# An antibody interface on the strands of PqqD

A tyrosine, set among small and hydrophobic strand residues, is the most distinctive feature of the site studied here on coenzyme PQQ synthesis protein D (PqqD) from Pleurocapsales. The binder was an antibody Fv. All structures and binding changes described below were predicted by computation, and none was observed experimentally.

Target sequence: MLQQVLVSYQVSSEQLHSEVGSEAVILDLKSGVYFGLNETGNQIWQWLQEPKTESEIIDLVLAEYDVTPEQGAIDVKNLLQEMLEAGIIEIAK

Starting Fv: VH: EVQLVESGGGLVQPGGSLRLSCAASGFTEDIEFMSWVRQAPGKGLEWVATIQLEGDNKYYLDSVKGRFTISRDSSKNTLYLQMNSLRAEDTAVYYCAPLDIFAWDYWGQGTLVTVSS VL: DIQMTQSPSSLSASVGDRVTITCKASQNIYYILAWYQQKPGKAPKTLIYLAKRLATGVPSRFSGSGSGTDFTLTISSLQPEDFATYFCLQITRAPRTFGQGTKVEIK

In silico complex, binder last:
């Protein structure tokens, strides 16, 4: 029953992605609003080219970066919420 | 090398119209946007409008919406600002500049628009 | 709308001084901020883009820092040609907005 509500995320359409070194700037063309991503955020955005759950993203972050599981989970959750509110990612159908 | 040259400014009465042009040359970068910025005499800089060069998106300052139209002619590499229903507060030097993530360095010399009775 | 507030509005300084100008955004603009220099009767000239990157041909005495809402332009050793007005610009969200300007004058 708890696994029935498994949310996956993916990048939205109508975005322009621009690499700035290891960082990135995402433009939402519909709103004309930019979103800035640091290195980790850019990597998470890249992984979301394919649908992934929050848990899958947390696992990828913990595998790739030197961060505690608790801090990694908090950072991923906050970033996904920000990206979703900005419209640069969406819930996959 | 990129060069931007504005023209079409002048003296016009309130309610009148002007069309500003910005001739661009030396375009070797992937510039996504071009913008108009204005500066009233003795005042700061104010963004007016932006156009996406490789798409349909245009953005305007609220006070100019419905009166100003940004456009371009890609065959001539020319940016335009059609200004209708001009008001005294539109008096300014008008600059064209990309104001793009990777093209911040380029400004034209400006063209003066004076709206006065 | 995002308001950009510069501090100070003006300052007097001598050649060789370290000058610091701040720009505060009313909302998060990440690092999507530029600094411009303008001399009377001239077009603006870009100094810094993306908060900290020097534009082509800009002397290394200019530096930018900050992210989020608080940004700083620093001139490490002021030169005679640096007496000008300085503006910050955000393009994160329309309307794109400039700070009100900081005039740097000879003491």
């Amino acid at each position: 029953m708890l696994q029935q509500v498994l949310v996956s995320y993916q990048v939205s359409s109508e975005q322009l992605h621009s690499e700035v070194g290891s960082e990135a700037v995402i433009l939402d063309l519909k709103s004309g609003v930019y979103f800035g991503l640091n290195e980790t955020g850019n990597q998470i955005w890249q992984w979301l080219q394919e649908p992934k759950t929050e848990s899958e993203i947390i696992d990828l972050v913990l595998a790739e970066y030197d961060v505690t599981p608790e801090q990694g989970a908090i950072d991923v959750k906050n970033l996904l919420q920000e990206m979703l509110e900005a419209g640069i990612i969406e819930i996959a159908k | 090398e990129v060069q931007l040259v504005e023209s079409g400014g002048g003296l016009v009465q309130p309610g009148g119209s002007l069309r500003l042009s910005c001739a661009a040359s030396g375009f070797t970068e992937d510039i996504e946007f071009m913008s108009w910025v204005r500066q009233a005499p003795g005042k700061g800089l104010e963004w007016v409008a932006t156009i996406q060069l490789e798409g349909d998106n245009k953005y305007y300052l609220d006070s100019v919406k419905g009166r100003f139209t940004i456009s371009r002619d890609s065959s001539k590499n020319t940016l335009y600002l059609q200004m209708n229903s001009l008001r005294a507060e539109d008096t300014a030097v008008y600059y064209c500049a990309p104001l793009d993530i990777f093209a911040w360095d380029y400004w034209g010399q400006g063209t003066l628009v004076t709206v006065s009775s | 709308d995002i308001q950009m507030t510069q501090s100070p509005s003006s300052l007097s300084a001598s050649v060789g001084d370290r000058v610091t100008i701040t720009c505060k955004a009313s909302q998060n603009i990440y690092y999507i901020l530029a600094w411009y220099q303008q001399k009377p009767g001239k077009a603006p000239k870009t100094l810094i883009y993306l908060a900290k990157r020097l534009a082509t041909g800009v002397p290394s005495r200019f530096s930018g820092s900050g992210s989020g809402t608080d940004f700083t332009l620093t001139i490490s050793s002021l030169q005679p040609e640096d007496f000008a007005t300085y503006f910050c610009l955000q393009i994160t969200r329309a309307p794109r907005t400039f700070g009100q300007g900081t005039k740097v004058e000879i003491k």

Numbering runs sequentially along each chain. Binder residues are labelled heavy or light, and unlabelled residues belong to the target. In the starting model, the tyrosine, Y34, met heavy CDR3 and light CDR1 and CDR3. Each mutant was built on and compared with the best design so far, called the parent sequence.

## The light chain along V20 to L37

Light L50F, in CDR2, was likely on par with the parent sequence as a binder and was not kept. Leucine and phenylalanine both packed against V20, so the larger hydrophobic side chain apparently fitted without adding anything useful.

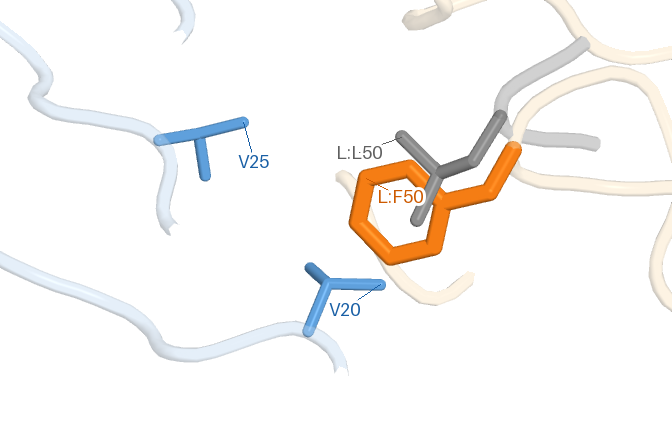
Light L50F beside target V20 and V25, with the old side chain gray, the new one orange and target residues blue. Throughout, dashed lines are the polar contacts of just the one model drawn; only those that persist from model to model count as bonds in the text.

Against the parent sequence, light Y31F in CDR1 likely won on binding, and it was carried forward. The tyrosine had hydrogen-bonded to the backbone of A24 and L37. Phenylalanine gave up those bonds but still lay against E23, V25 and G36. Burying a hydroxyl means stripping away its water, and here the bonds may not have repaid that cost.

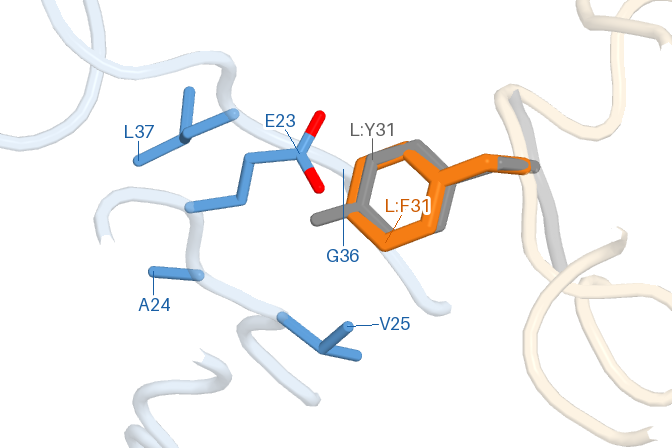
Light Y31F with target E23, A24, V25, G36 and L37.

Introduced together, heavy I101L in CDR3 and light Y30A in CDR1 produced a predicted loss in binding and were discarded. The leucine preserved the contacts with V25 and Y34, whereas the alanine touched G36 but no longer reached F35. Losing that aromatic packing was a plausible cause, although contacts with L16, S18 and V20 also disappeared elsewhere.

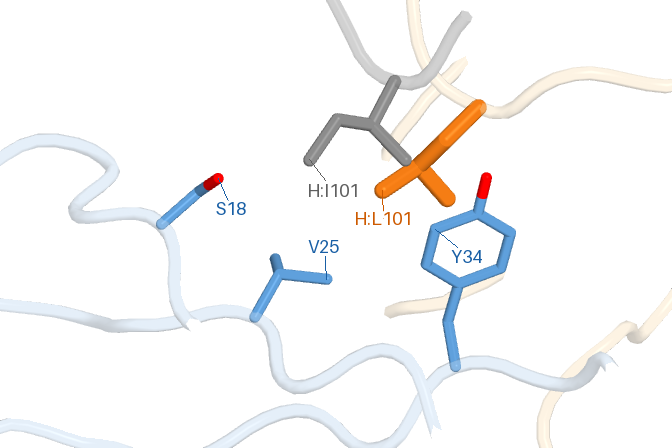
Heavy I101L with target S18, V25 and Y34.

The computed effect of light I32T, in CDR1, was unfavorable, and isoleucine was retained. Both residues contacted V25 and Y34, so no lost partner explained the result. Threonine is smaller and polar, and probably suited this hydrophobic surface less well.

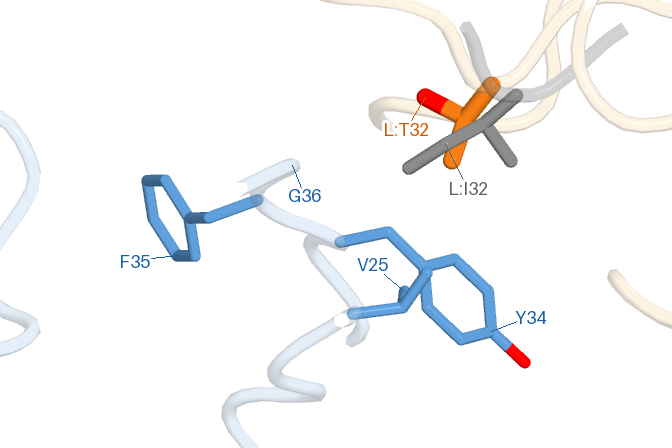
Light I32T with target V25, Y34, F35 and G36.

Light Y30F combined with the reversion light F31Y was predicted to make binding weaker, so the parent sequence stood. Light F30 covered F35 and G36 as the tyrosine had. Light Y31 recovered its bonds to the A24 and L37 backbone but left E23, while light I32 lost touch with V25.

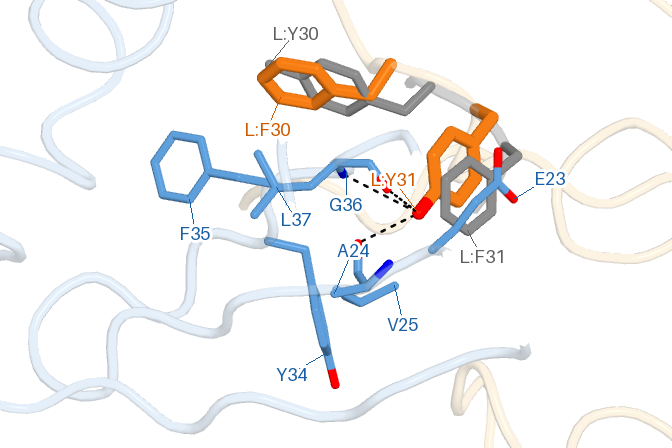
Light Y30F and F31Y with target E23, V25 and the stretch from Y34 to L37.

Light Y30F alone gave a binder likely equal to the parent sequence and was not adopted. Packing on F35 and G36 was unchanged, suggesting that the hydroxyl was dispensable. This also pointed to light F31Y as the source of the preceding mutant's loss.

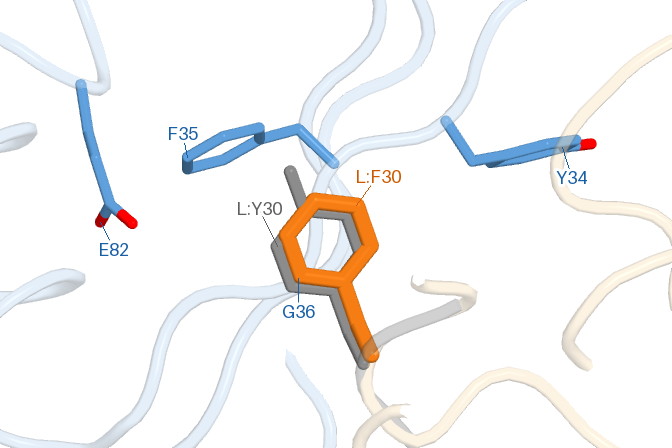
Light Y30F with target Y34, F35, G36 and E82.

## The heavy-chain contacts and the F35 edge

Against the parent sequence, heavy F33L in CDR1 with heavy F102S in CDR3 likely tied on binding, and neither was kept. The leucine still packed on L27, but the serine abandoned S18 and V20. Light CDR3 lost contacts with V33 and Y34, while heavy Y59 gained others at L29 and S31, which may have compensated.

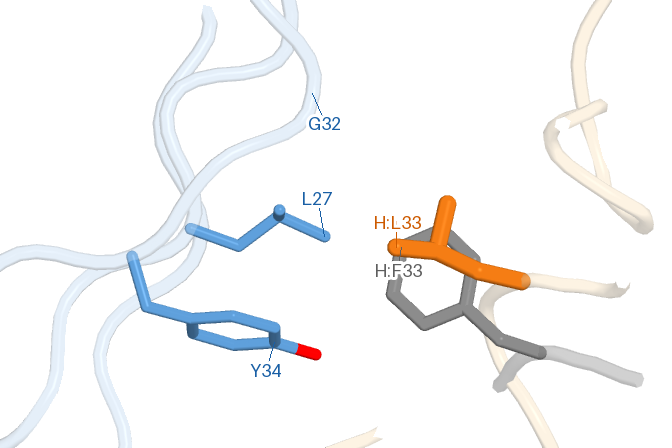
Heavy F33L with target L27, G32 and Y34.

Heavy I101A and light Y30H together produced a predicted gain in binding, and this mutant became the parent sequence. The alanine released V25 but stayed against Y34. The histidine kept the packing on F35 and G36 and added hydrogen bonds to the G36 backbone and to E82, on a helix. An imidazole offers both a flat face and polar nitrogens, which could suit this mixed surface, but the two substitutions were never separated.

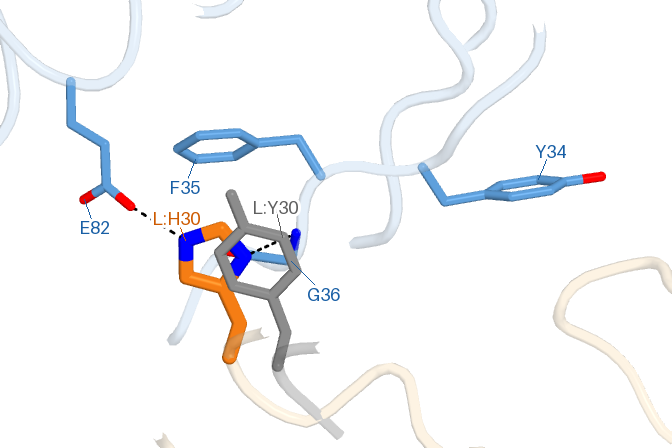
Light Y30H with target Y34, F35, G36 and E82.

The modelled effect of light H30N with light L50F was strongly unfavorable, and the pair was rejected. Asparagine held the bond to the G36 backbone but lost E82 and the packing on F35 and G36. Light F50 contacted V20 and V25 just as leucine did. Since light L50F had been neutral in an earlier background, the missing histidine was the likelier cause.

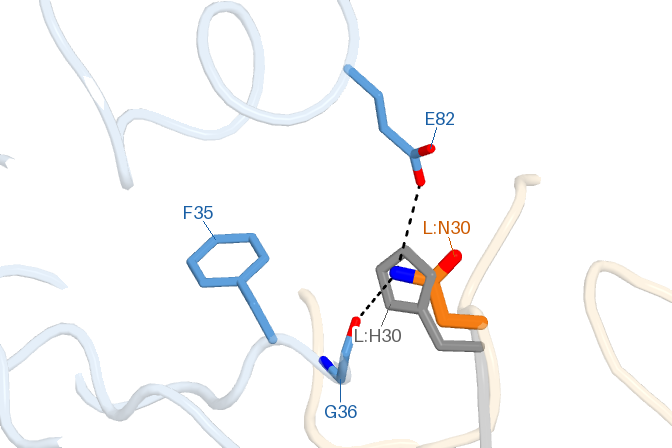
Light H30N with target F35, G36 and E82.

## The L29 loop and the V20 flank

Heavy Y59F in CDR2 with light N28D in CDR1 was predicted to make binding no different, leaving the parent sequence in place. The phenylalanine could not bond to the L29 backbone but packed along K30, S31 and G32, and heavy N57 took up a bond to L29. The aspartate replaced a hydrogen bond to E82 with a nearby like charge, a normally repulsive arrangement that had no evident net cost here.

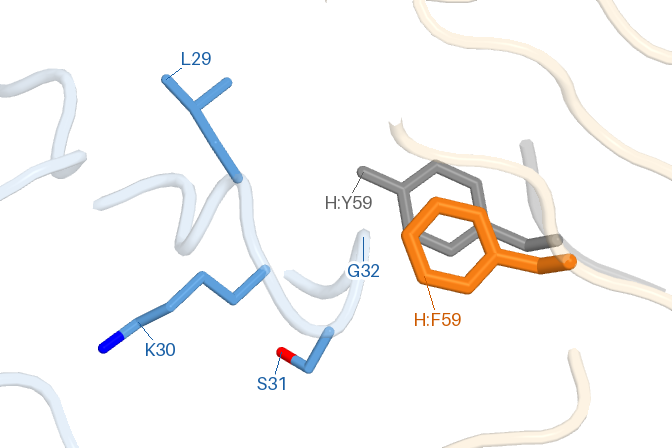
Heavy Y59F with the target loop around L29, K30, S31 and G32.

Light R53P, in CDR2, gave a likely poorer binder than the parent sequence and was dropped. Arginine had rested against V20, presumably through its long aliphatic stem, whereas proline made no stable contact. Proline may also have constrained the loop backbone.

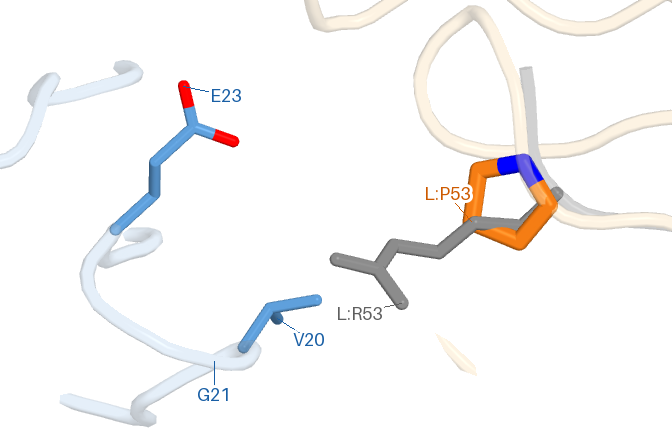
Light R53P with target V20, G21 and E23.

Against the parent sequence, heavy Q52W and Y59L, both in CDR2, likely tied on binding and were not retained. The glutamine had only grazed L29, but tryptophan bonded to its backbone and packed on S31 and G32. These had been the contacts of heavy Y59, whose replacement merely brushed S31. One aromatic residue thus appeared to take over from another.

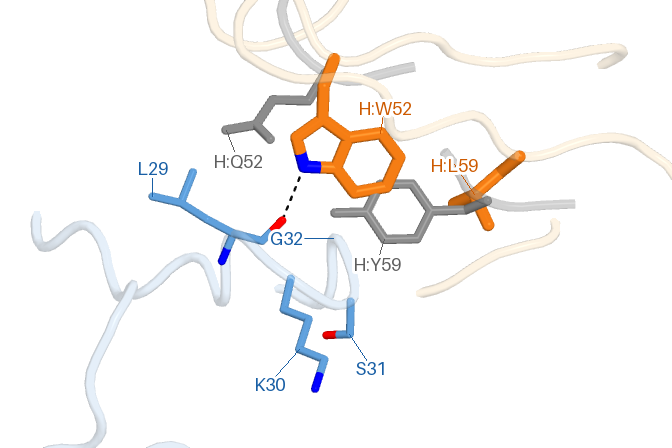
Heavy Q52W and Y59L with target L29, K30, S31 and G32.

Introduced into the parent sequence, heavy E32P in CDR1 and light F31H produced a predicted loss in binding and were set aside. Proline packed on L27 as glutamate had. Histidine kept E23, G36 and L37 but lost V25. Although not isolated, this agreed with the tyrosine results in suggesting that light position 31 preferred a nonpolar ring.

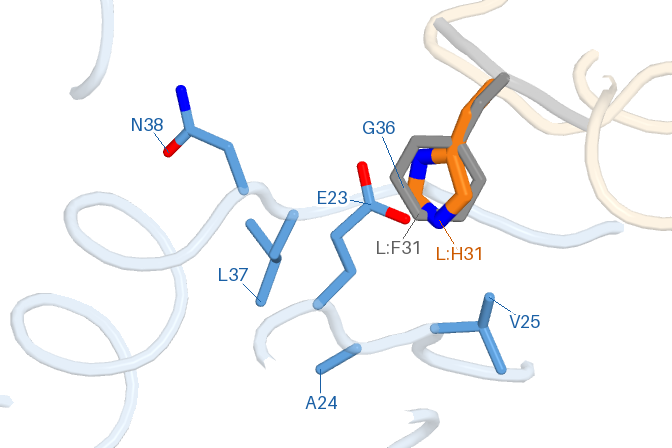
Light F31H with target E23, A24, V25, G36, L37 and N38.

The computed effect of light R53S with light A94I, in CDR3, was unfavorable, and neither was carried forward. Serine, like proline, failed to reach V20. The alanine had skimmed S31 and V33, and isoleucine skimmed only S31. Hydrogen bonds from light H30 to E82 and from light I91 and T92 to Y34 also vanished, so the loss could not be assigned to the arginine alone.

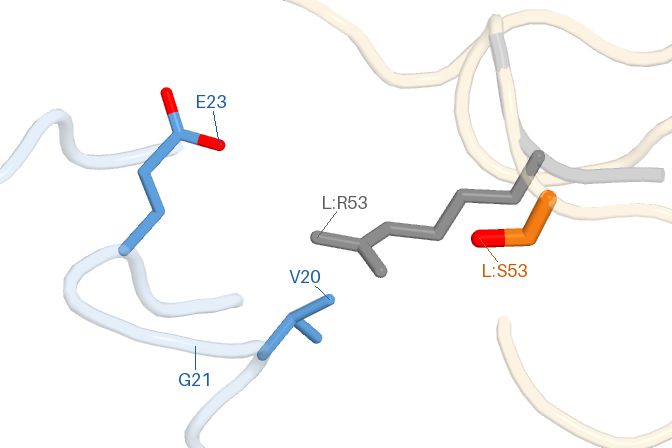
Light R53S with target V20, G21 and E23.

## The surroundings of Y34

Light H30M with light T92S, in CDR3, was predicted to leave binding no different, and the parent sequence was kept. Serine preserved the threonine's bond to the Y34 backbone. Methionine lost the bonds to G36 and E82 but still packed on F35 and G36, which suggested that covering F35 mattered more than bonding to E82. New polar contacts from light K52 to E23 and light R53 to V20 may also have offset the lost bonds.

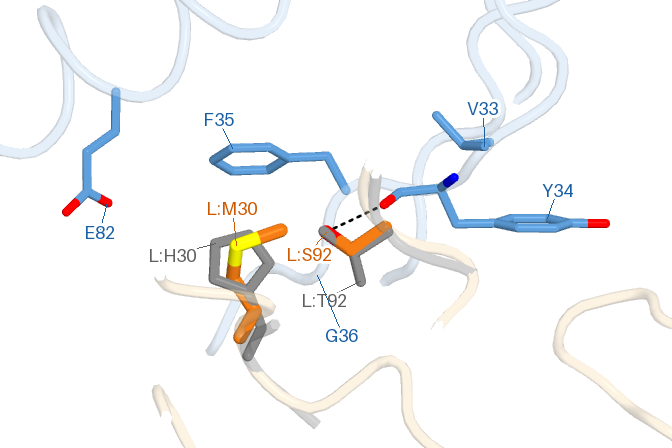
Light H30M and T92S with target V33, Y34, F35, G36 and E82.

Heavy F33L with light T92L gave a binder likely on par with the parent sequence and was not adopted. Heavy L33 kept Y34 but lost L27 and G32. Light L92 packed on Y34 and bonded to it backbone to backbone, while light I91 lost a bond of that kind. The gains and losses apparently balanced.

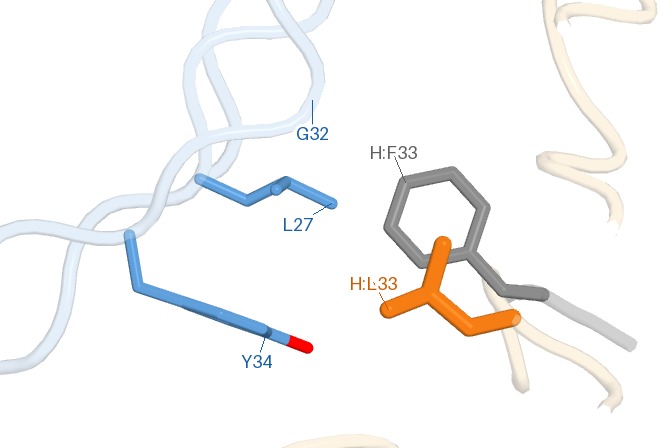
Heavy F33L with target L27, G32 and Y34.

Against the parent sequence, heavy G55N in CDR2 with light T92R likely won on binding, and both were carried forward. The glycine had made no lasting contact, whereas asparagine bonded to the L29 backbone, as heavy Q52 now did, while heavy Y59 withdrew from that loop. Arginine kept a bond to the Y34 backbone and added main-chain pairing and packing there. Its long stem and polar tip could suit both roles, but either substitution may have supplied the gain.

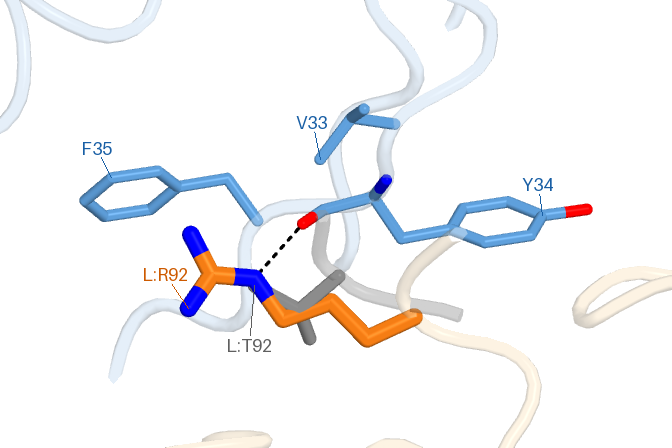
Light T92R with target V33, Y34 and F35.

Light I32S and L50G together produced a large predicted loss in binding and were rejected. The isoleucine had packed on V25 and Y34, and the leucine on V20 and V25. The mutant could not be placed reliably on the target, so its contacts were unknown. Removing both hydrophobic side chains probably left this patch uncovered.

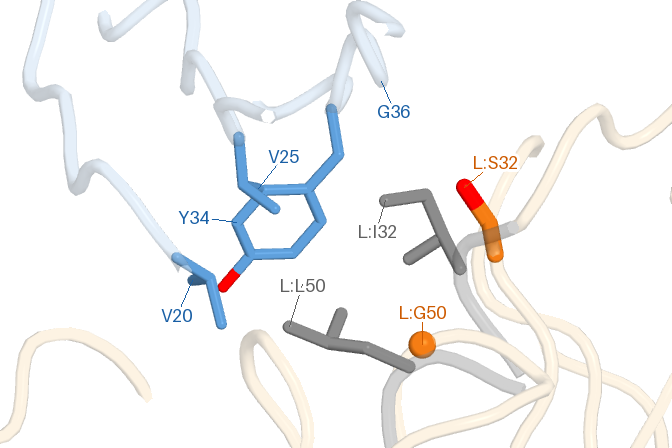
Light I32S and L50G, overlaid on the parent's pose, with target V20, V25, Y34 and G36.

## The interface as a whole

The best design carried heavy G55N and I101A with light Y30H, Y31F and T92R. It was predicted to bind far better than the starting Fv, and its interface was modelled with confidence.

Final Fv: VH: EVQLVESGGGLVQPGGSLRLSCAASGFTEDIEFMSWVRQAPGKGLEWVATIQLENDNKYYLDSVKGRFTISRDSSKNTLYLQMNSLRAEDTAVYYCAPLDAFAWDYWGQGTLVTVSS VL: DIQMTQSPSSLSASVGDRVTITCKASQNIHFILAWYQQKPGKAPKTLIYLAKRLATGVPSRFSGSGSGTDFTLTISSLQPEDFATYFCLQIRRAPRTFGQGTKVEIK

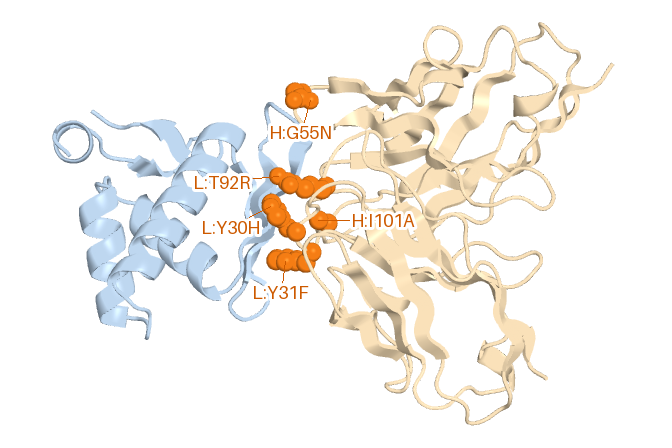
The final complex, with the target pale blue, the binder pale orange and side chains that differ from the start as orange spheres.

The predictions favored hydrophobic cover over V20, V25 and Y34, with a nonpolar ring at light 31, isoleucine at light 32 and leucine or phenylalanine at light 50. Light 30 did best with a side chain able to pack on F35, such as histidine or methionine. Arginine was favored at light 53, where it lay against V20 and, in the final model, joined light K52 in forming salt bridges with E23.

Hydrogen bonds to the backbone of Y34 and L29 completed the interface. Arginine at light 92 and asparagine at heavy 55 were favored as a pair, while alanine sufficed at heavy 101, and heavy 33, 59 and 102 tolerated change in the combinations tried. The predictions argued against polar rings at light 31, small polar residues at light 32, and short side chains at light 30 or 53 that left F35 or V20 uncovered.